# Reading a minibinder interface on a Ferrovibrio response regulator

A methionine sits on a helix of the target, a response regulator from Ferrovibrio, with leucines beside it and acidic residues nearby. A helical minibinder of 63 residues is modelled against this surface. All structures and outcomes described here come from computation rather than experiment.

Target sequence: MTDGQTDGKTGLRVLIVEDEPLVTMLLEGMMEDLGHSVLGPFLRLEPALEFIQANHREIDVAILDVNLGGIRSFAAADLLLELGVPFVFASGYDEAGIDERWRMWPNIGKLFYEDELKAILEKAAAEDRRSIARSRQGSAPTAAV

Starting binder: MKKKEIKEKIKKHYNKLKKYFDKQGFDFSEYIDKPEGRRDLFREIKKNKELFRIFKEIVLLLR

The predicted pose of the binder on its target:
């Protein structure tokens, strides 16, 4: 039982999909400093998809690297959207290959500042799961192009 | 040219971290592969301002 639920999310369960170990280490450290827990992290797309399919109700918000060792993570984004799981992209510099469908989606870049990461994760996690799923209801998933 | 220079800088900084931890009895390469190891390494890196600076430089170069 937690009495600290008055403002919503004091400890988020954050799925991390990132293939670079040192970036992963930074994100893990920042989650710990923010009081959040890490699901995964997953370095490759297929294990991430399996985890999401099986455990989506345990995910408060996900951080998805756009490029996982040359494979785009848009299939994971499609699955998260379908299941109503909030998420943000993490992309390096100018990701010119981002699908038009995802261009306006929240994206943290590779931010290092805890306050900015905290704010974007809390904003994303507060989004209504039903509203997320409804925005993509019946649409064909955007296949990796 | 710039990509090659960036990769060499990353390698040099990575080796500085590895050398430091190897001298302390940590197997840096083995620790970095597991979540518990990464957590232990990060806590040690945060205690040392020079190591933290090197670590952040690597991450910035990777982005």
């Amino acid at each position: 039982m937690t009495d600290g639920q008055t403002d919503g999310k004091t400890g988020l369960r954050v799925l991390i999909v990132e293939d670079e170990p040192l970036v992963t280490m930074l994100l893990e450290g920042m989650m710990e400093d923010l009081g959040h827990s890490v699901l995964g992290p997953f370095l490759r797309l297929e294990p991430a998809l399996e985890f999401i399919q099986a455990n989506h109700r345990e995910i408060d918000v996900a951080i998805l690297d756009v490029n996982l060792g040359g494979i785009r993570s848009f299939a994971a984004a499609d699955l998260l959207l379908e299941l109503g799981v909030p998420f943000v992209f993490a992309s390096g510099y100018d990701e010119a290959g981002i699908d038009e469908r995802w261009r306006m989606w929240p994206n943290i870049g590779k931010l290092f500042y805890e306050d900015e990461l905290k704010a974007i994760l809390e904003k994303a996690a507060a989004e209504d799961r039903r509203s997320i799923a409804r925005s993509r209801q019946g649409s064909a998933p955007t296949a990796a192009v | 040219m710039k990509k090659k220079e960036i990769k060499e800088k990353i390698k040099k900084h990575y080796n500085k971290l590895k050398k430091y931890f190897d001298k302390q009895g940590f197997d840096f390469s083995e620790y970095i592969d597991k979540p518990e190891g990464r957590r232990d390494l990060f806590r040690e890196i945060k205690k040392n301002k020079e190591l933290f600076r090197i670590f952040k430089e690597i991450v910035l170069l990777l982005r």

The methionine is target M25. Each variant edits the running best, initially the starting binder.

## 1. L to Q at position 41

Binder L41, on helix 3, only grazes target M25. With glutamine here, the variant scores far below the running best. No reliable pose emerges. The leucine may support the binder's own hydrophobic packing, which a polar amide would disturb.

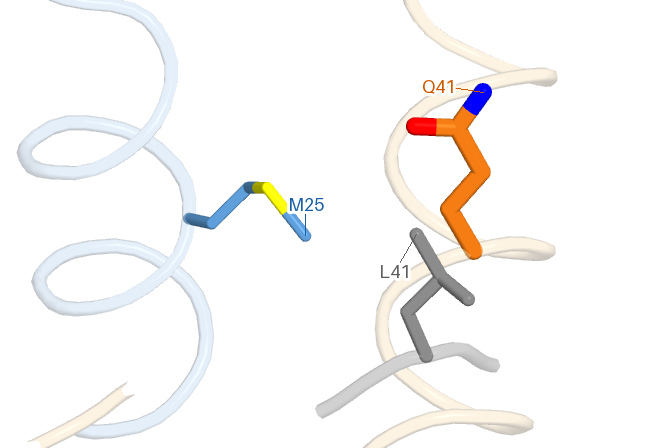
L to Q at position 41, with the old side chain gray, the new one orange and target M25 blue. Each close-up shows one of several predicted models, with close polar atoms joined by dashes; the text follows the consensus of the predictions, so the two can differ.

## 2. V to A at position 59

Binder V59, on helix 4, rests against target L26 and F112. Alanine scores far below the running best and leaves the binder's placement uncertain. Its lone methyl group probably underfills this hydrophobic space.

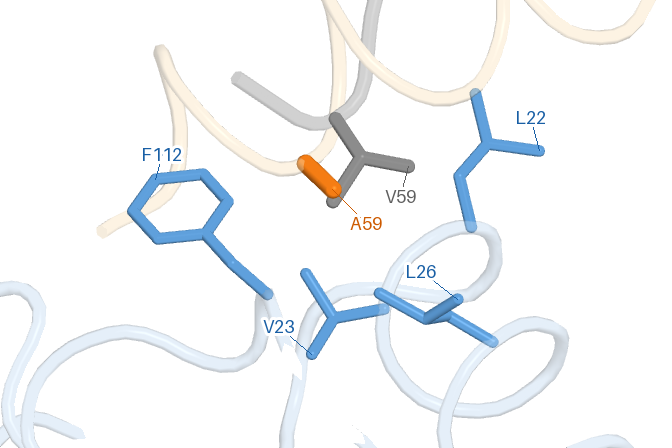
V to A at position 59, with target L22, V23, L26 and F112.

## 3. R to Y at position 38

On helix 3, binder R38 lies along target T24, M25 and E28, forming a salt bridge with E28. The variant scores far below the running best. Its pose is unresolved, but losing the charge pair is a likely cause.

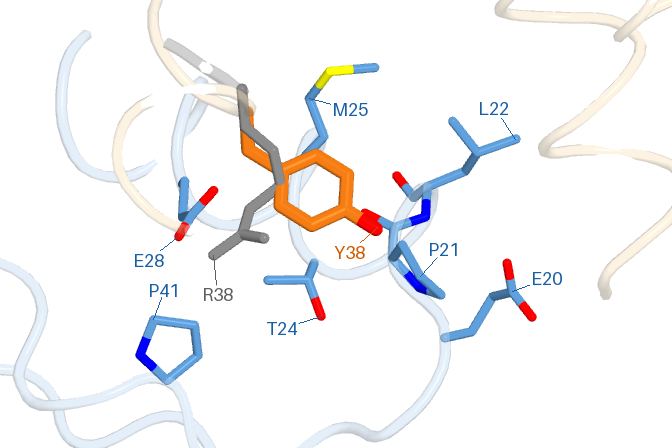
R to Y at position 38, overlaid on the earlier pose beside target T24, M25 and E28.

## 4. R to Y at position 38, I to F at 45, R to K at 63

Binder R38 pairs with target E28, and I45 on helix 3 brushes target M25. The binder's terminal R63 touches target K110 and F112 and hydrogen-bonds to the K110 backbone. Together the edits score far below the running best, without a dependable pose. Tyrosine at 38 is already costly alone, so the other edits cannot be judged.

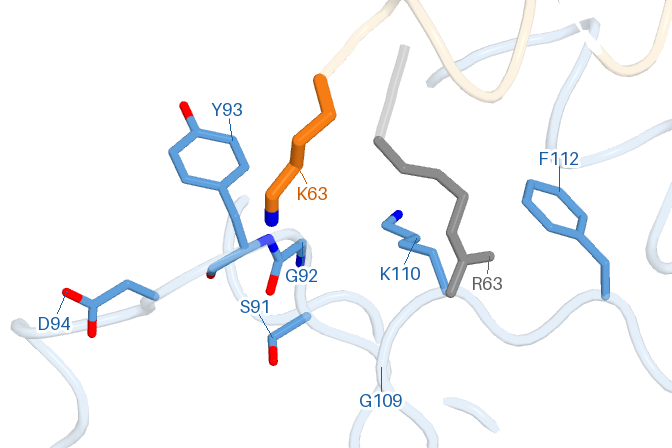
R to K at position 63, overlaid on the earlier pose near target K110 and F112.

## 5. F to Y at position 55

Binder F55, on helix 4, meets target L22, M25 and L26. Tyrosine scores far below the running best. No trustworthy contacts are available to explain this, although the added hydroxyl may be hard to accommodate in this particular design.

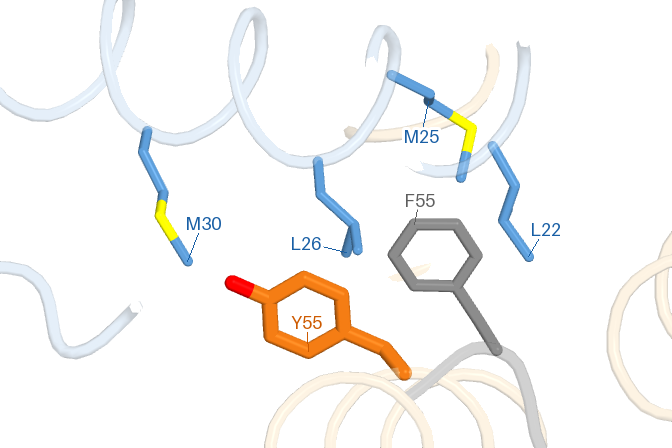
F to Y at position 55, with target L22, M25, L26 and M30.

## 6. R to W at position 38

Binder R38 offers both packing and a positive charge to target E28. Tryptophan scores far below the running best, with no settled pose. A larger ring apparently cannot replace the salt bridge.

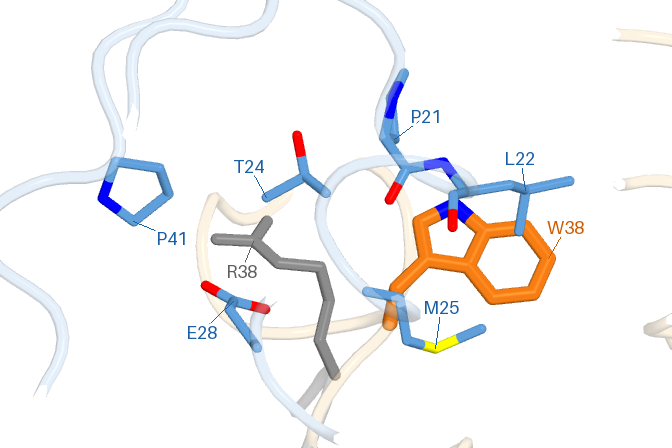
R to W at position 38, overlaid on the earlier pose beside target T24, M25 and E28.

## 7. R to L at position 63

Binder R63, just beyond helix 4, contacts target F112 and hydrogen-bonds to the backbone of target K110. This variant scores above the running best and replaces it. L63 gives up the hydrogen bond and nestles against target V23 and F112, suggesting that nonpolar packing is worth more here.

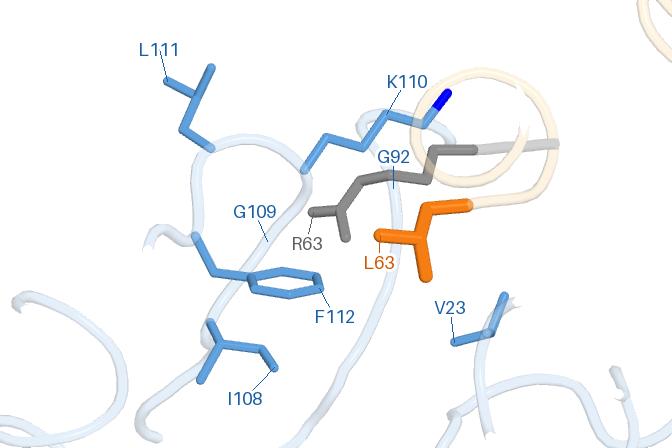
R to L at position 63, with target V23, K110 and F112.

## 8. L to Y at position 41

In the running best, binder L41 presses against target M25. Tyrosine scores far below it and yields no reliable pose. Taken with glutamine, this suggests a position suited to a moderately sized aliphatic side chain.

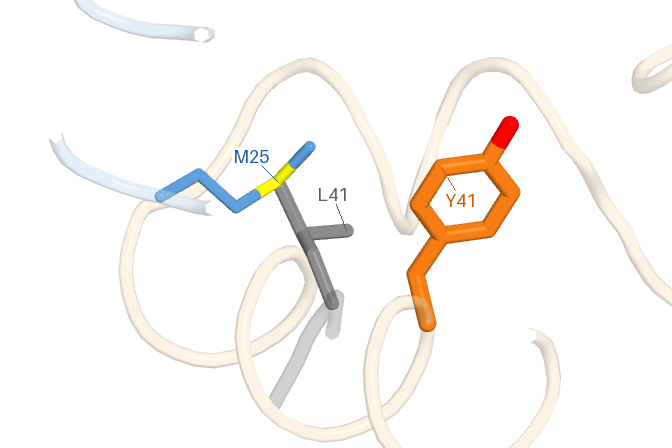
L to Y at position 41, beside target M25.

## 9. R to A at position 38, L to M at 60, L to P at 62

Binder R38 pairs with target E28. On helix 4, binder L60 touches target K110, while binder L62 meets target E20, L22 and V23. The combination scores far below the running best, and its placement is uncertain. Alanine removes a charge and proline may disrupt the helix end, but neither effect is isolated.

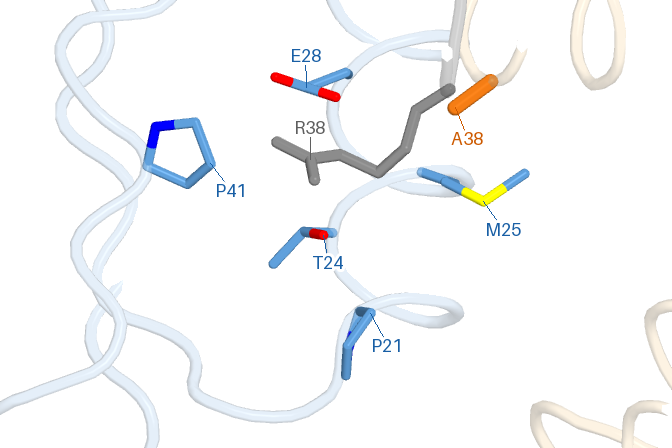
R to A at position 38, with target T24, M25 and E28.

## 10. F to Y at position 55

Binder F55 still covers target L22, M25 and L26, now in a design carrying L63. Tyrosine scores about level with the running best and is not kept. Y55 retains the packing and hydrogen-bonds to the backbones of target L22 and L26, perhaps offsetting the cost of burying its hydroxyl. Compare variant 5: an edit's predicted effect can depend on the surrounding sequence.

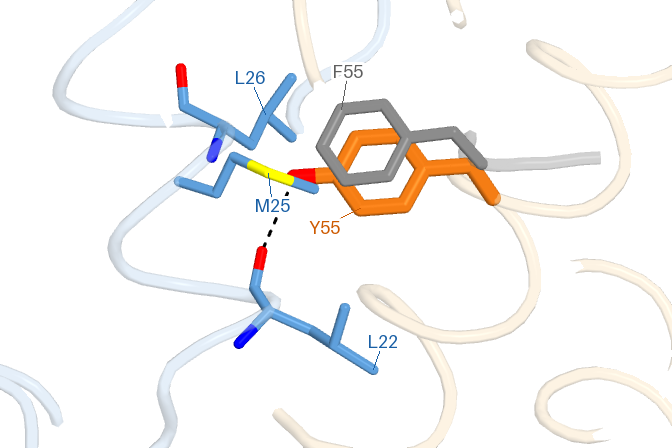
F to Y at position 55, with target L22, M25 and L26.

## 11. L to K at position 62

Binder L62 sits against target E20, L22 and V23. Lysine scores far below the running best. Yet K62 forms salt bridges with target E18, D19 and D65 and hydrogen-bonds to the backbone of target N67. It no longer touches target L22, and binder L63 loses target V23. Lost packing and the cost of stripping water from charges probably outweigh the new pairs.

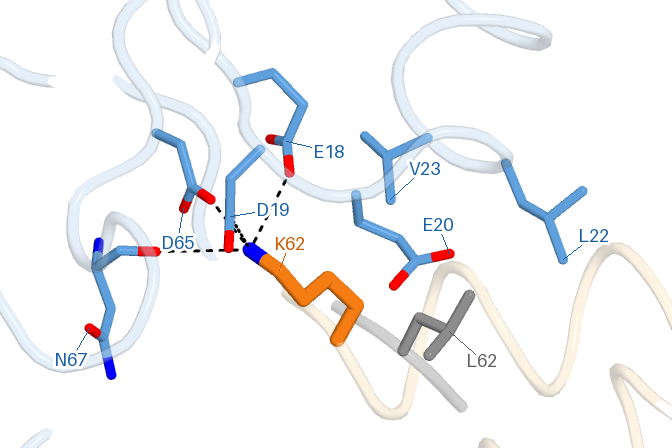
L to K at position 62, with target E18, D19, L22, V23 and D65.

## 12. L to N at position 63

Binder L63 leans on target V23 and F112. The asparagine variant scores far below the running best. N63 trades those contacts for target K110, including a backbone hydrogen bond, and binder L62 loses target L22. As with arginine, that bond seems a poor substitute for hydrophobic contact.

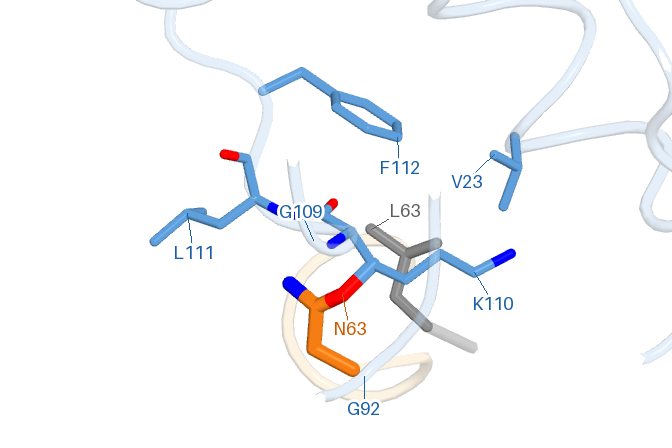
L to N at position 63, with target V23, K110 and F112.

## 13. R to Y at position 38

With L63 in place, binder R38 still touches target T24 and M25 and pairs with target E28. Tyrosine again scores far below the running best. No clear pose results, and the salt bridge appears important in both backgrounds.

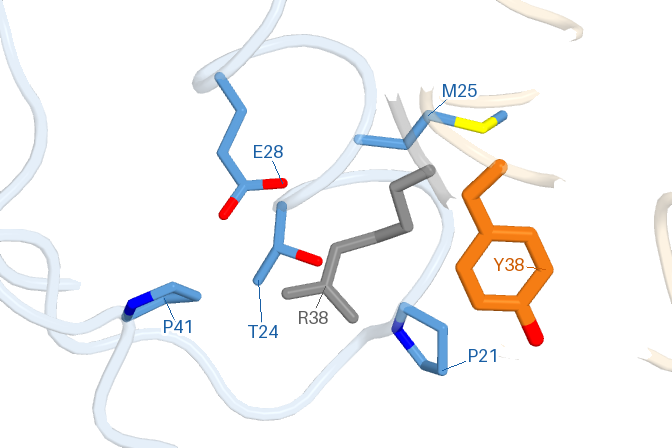
R to Y at position 38, with target T24, M25 and E28.

## 14. F to I at position 42, L to I at 60, L to A at 63

Binder F42, on helix 3, covers target M25, L26 and G29. Binder L60 touches target K110, and binder L63 meets target V23 and F112. This set scores far below the running best and cannot be placed reliably. Shrinking two hydrophobic side chains could be responsible, though no single edit can be blamed.

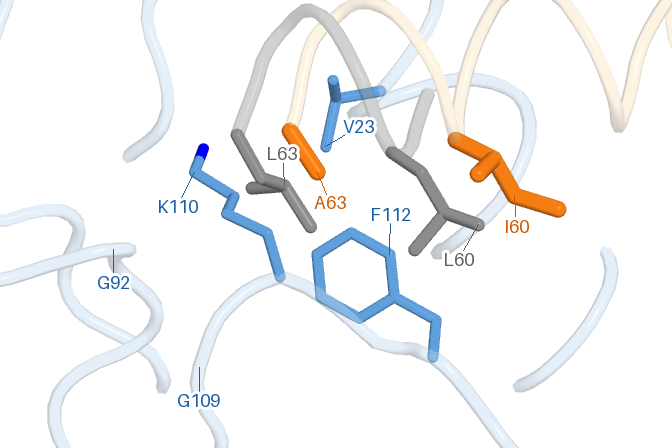
L to A at position 63 and L to I at 60, with target V23, K110 and F112.

## 15. F to Y at position 42

The ring of binder F42 lies over target M25, L26 and G29. Tyrosine scores above the running best and is carried forward. Y42 contacts target G29 and hydrogen-bonds to target D33, while binder F52 gains contact with target L26. The hydroxyl probably helps because it finds an acidic partner at the hydrophobic patch's edge.

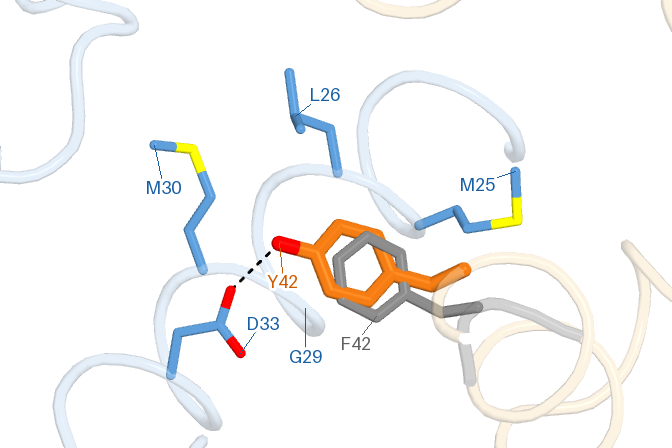
F to Y at position 42, with target M25, L26, G29 and D33.

## 16. I to L at position 32, D to H at 33, L to A at 60

On helix 2, binder I32 meets target P21, L22 and M25, and binder D33 skims target P21. Binder L60 now touches target F112. The variant scores above the running best, and all three edits are kept. Binder L32 retains the same partners, H33 has no lasting target contact, and both A60 and L63 reach target K110. Removing a negative charge near an acidic target may help, as may reducing bulk at 60, but their contributions cannot be separated.

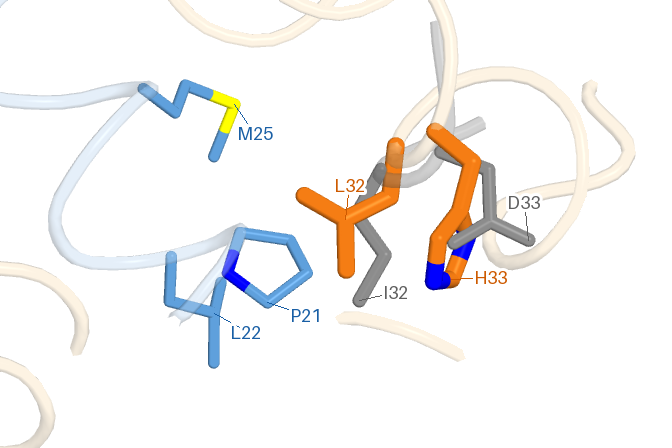
I to L at position 32 and D to H at 33, with target P21, L22 and M25.

## 17. H to M at position 33, V to F at 59, L to V at 62

Binder H33 has no steady target partner. Binder V59 contacts target V23, L26 and F112, and binder L62 contacts target E20, L22 and V23. The result scores far below the running best. The pose shifts: binder F59 trades target V23 for M30, binder V62 keeps only target V23 while adding a backbone hydrogen bond to target G92, and binder F55 loses target L22. Crowding at 59 is plausible, though not isolated here.

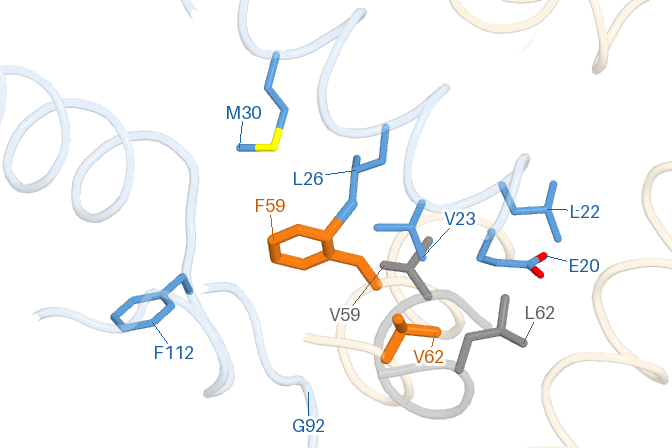
V to F at position 59 and L to V at 62, with target V23, L26, M30, G92 and F112.

## 18. V to M at position 59

Binder V59 sits among target V23, L26 and F112. Methionine scores far below the running best. M59 keeps those partners and adds target L22, but binder Y42 loses its hydrogen bond to target D33, and binder A60 leaves target K110. The longer side chain seems to gain local contact at the expense of fit elsewhere.

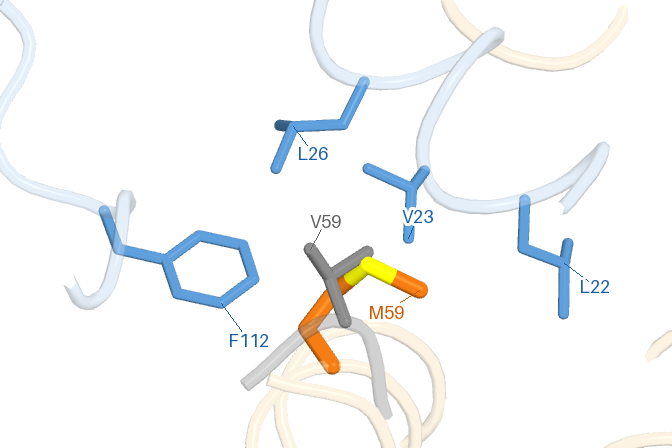
V to M at position 59, with target L22, V23, L26 and F112.

## 19. I to L at position 45

Binder I45 makes only glancing contact with target M25. Leucine scores on a par with the running best and is not adopted. L45 touches that methionine just as lightly, consistent with a conservative edit at the periphery.

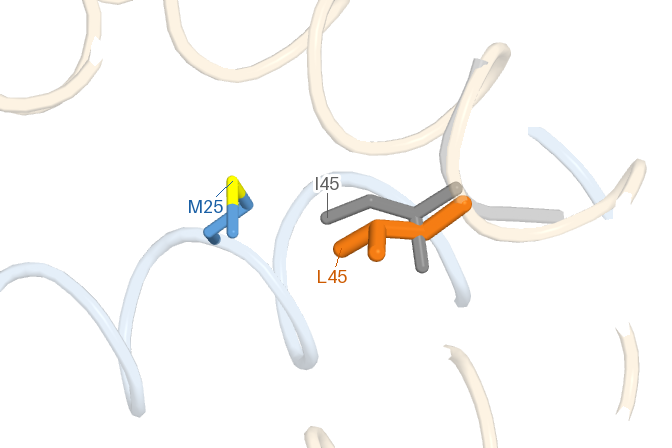
I to L at position 45, beside target M25.

## What this target wants from a binder

Variant 16 is the overall best, carrying L32, H33, Y42, A60 and L63. It scores far above the starting design, and its interface is predicted with confidence.

Final binder: MKKKEIKEKIKKHYNKLKKYFDKQGFDFSEYLHKPEGRRDLYREIKKNKELFRIFKEIVALLL

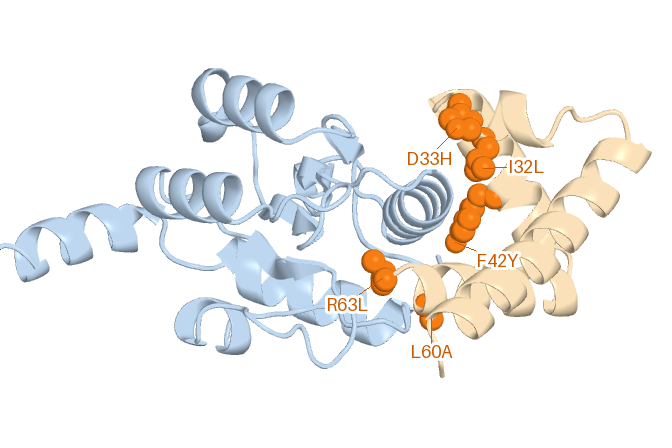
The final complex, with the target pale blue, the binder pale orange and side chains that differ from the start as orange spheres.

The predictions favor hydrophobic cover over target L22, V23, M25, L26 and F112, supplied chiefly by binder L32, L41, F55, V59, L62 and L63. At 59 they prefer valine to both smaller alanine and longer methionine, and at 63 they prefer leucine to arginine or asparagine.

Along the acidic edge, they favor binder R38 paired with target E28 and binder Y42 hydrogen-bonded to target D33. Binder R43 and K46 add salt bridges to target E32 and D33, although neither is tested by an edit.

The predictions argue against aromatic replacements at 38, glutamine or tyrosine at 41, and lysine at 62, even though that lysine finds several acidic partners. Tyrosine at 55 is at best neutral. New polar contacts appear useful only when the hydrophobic patch stays covered.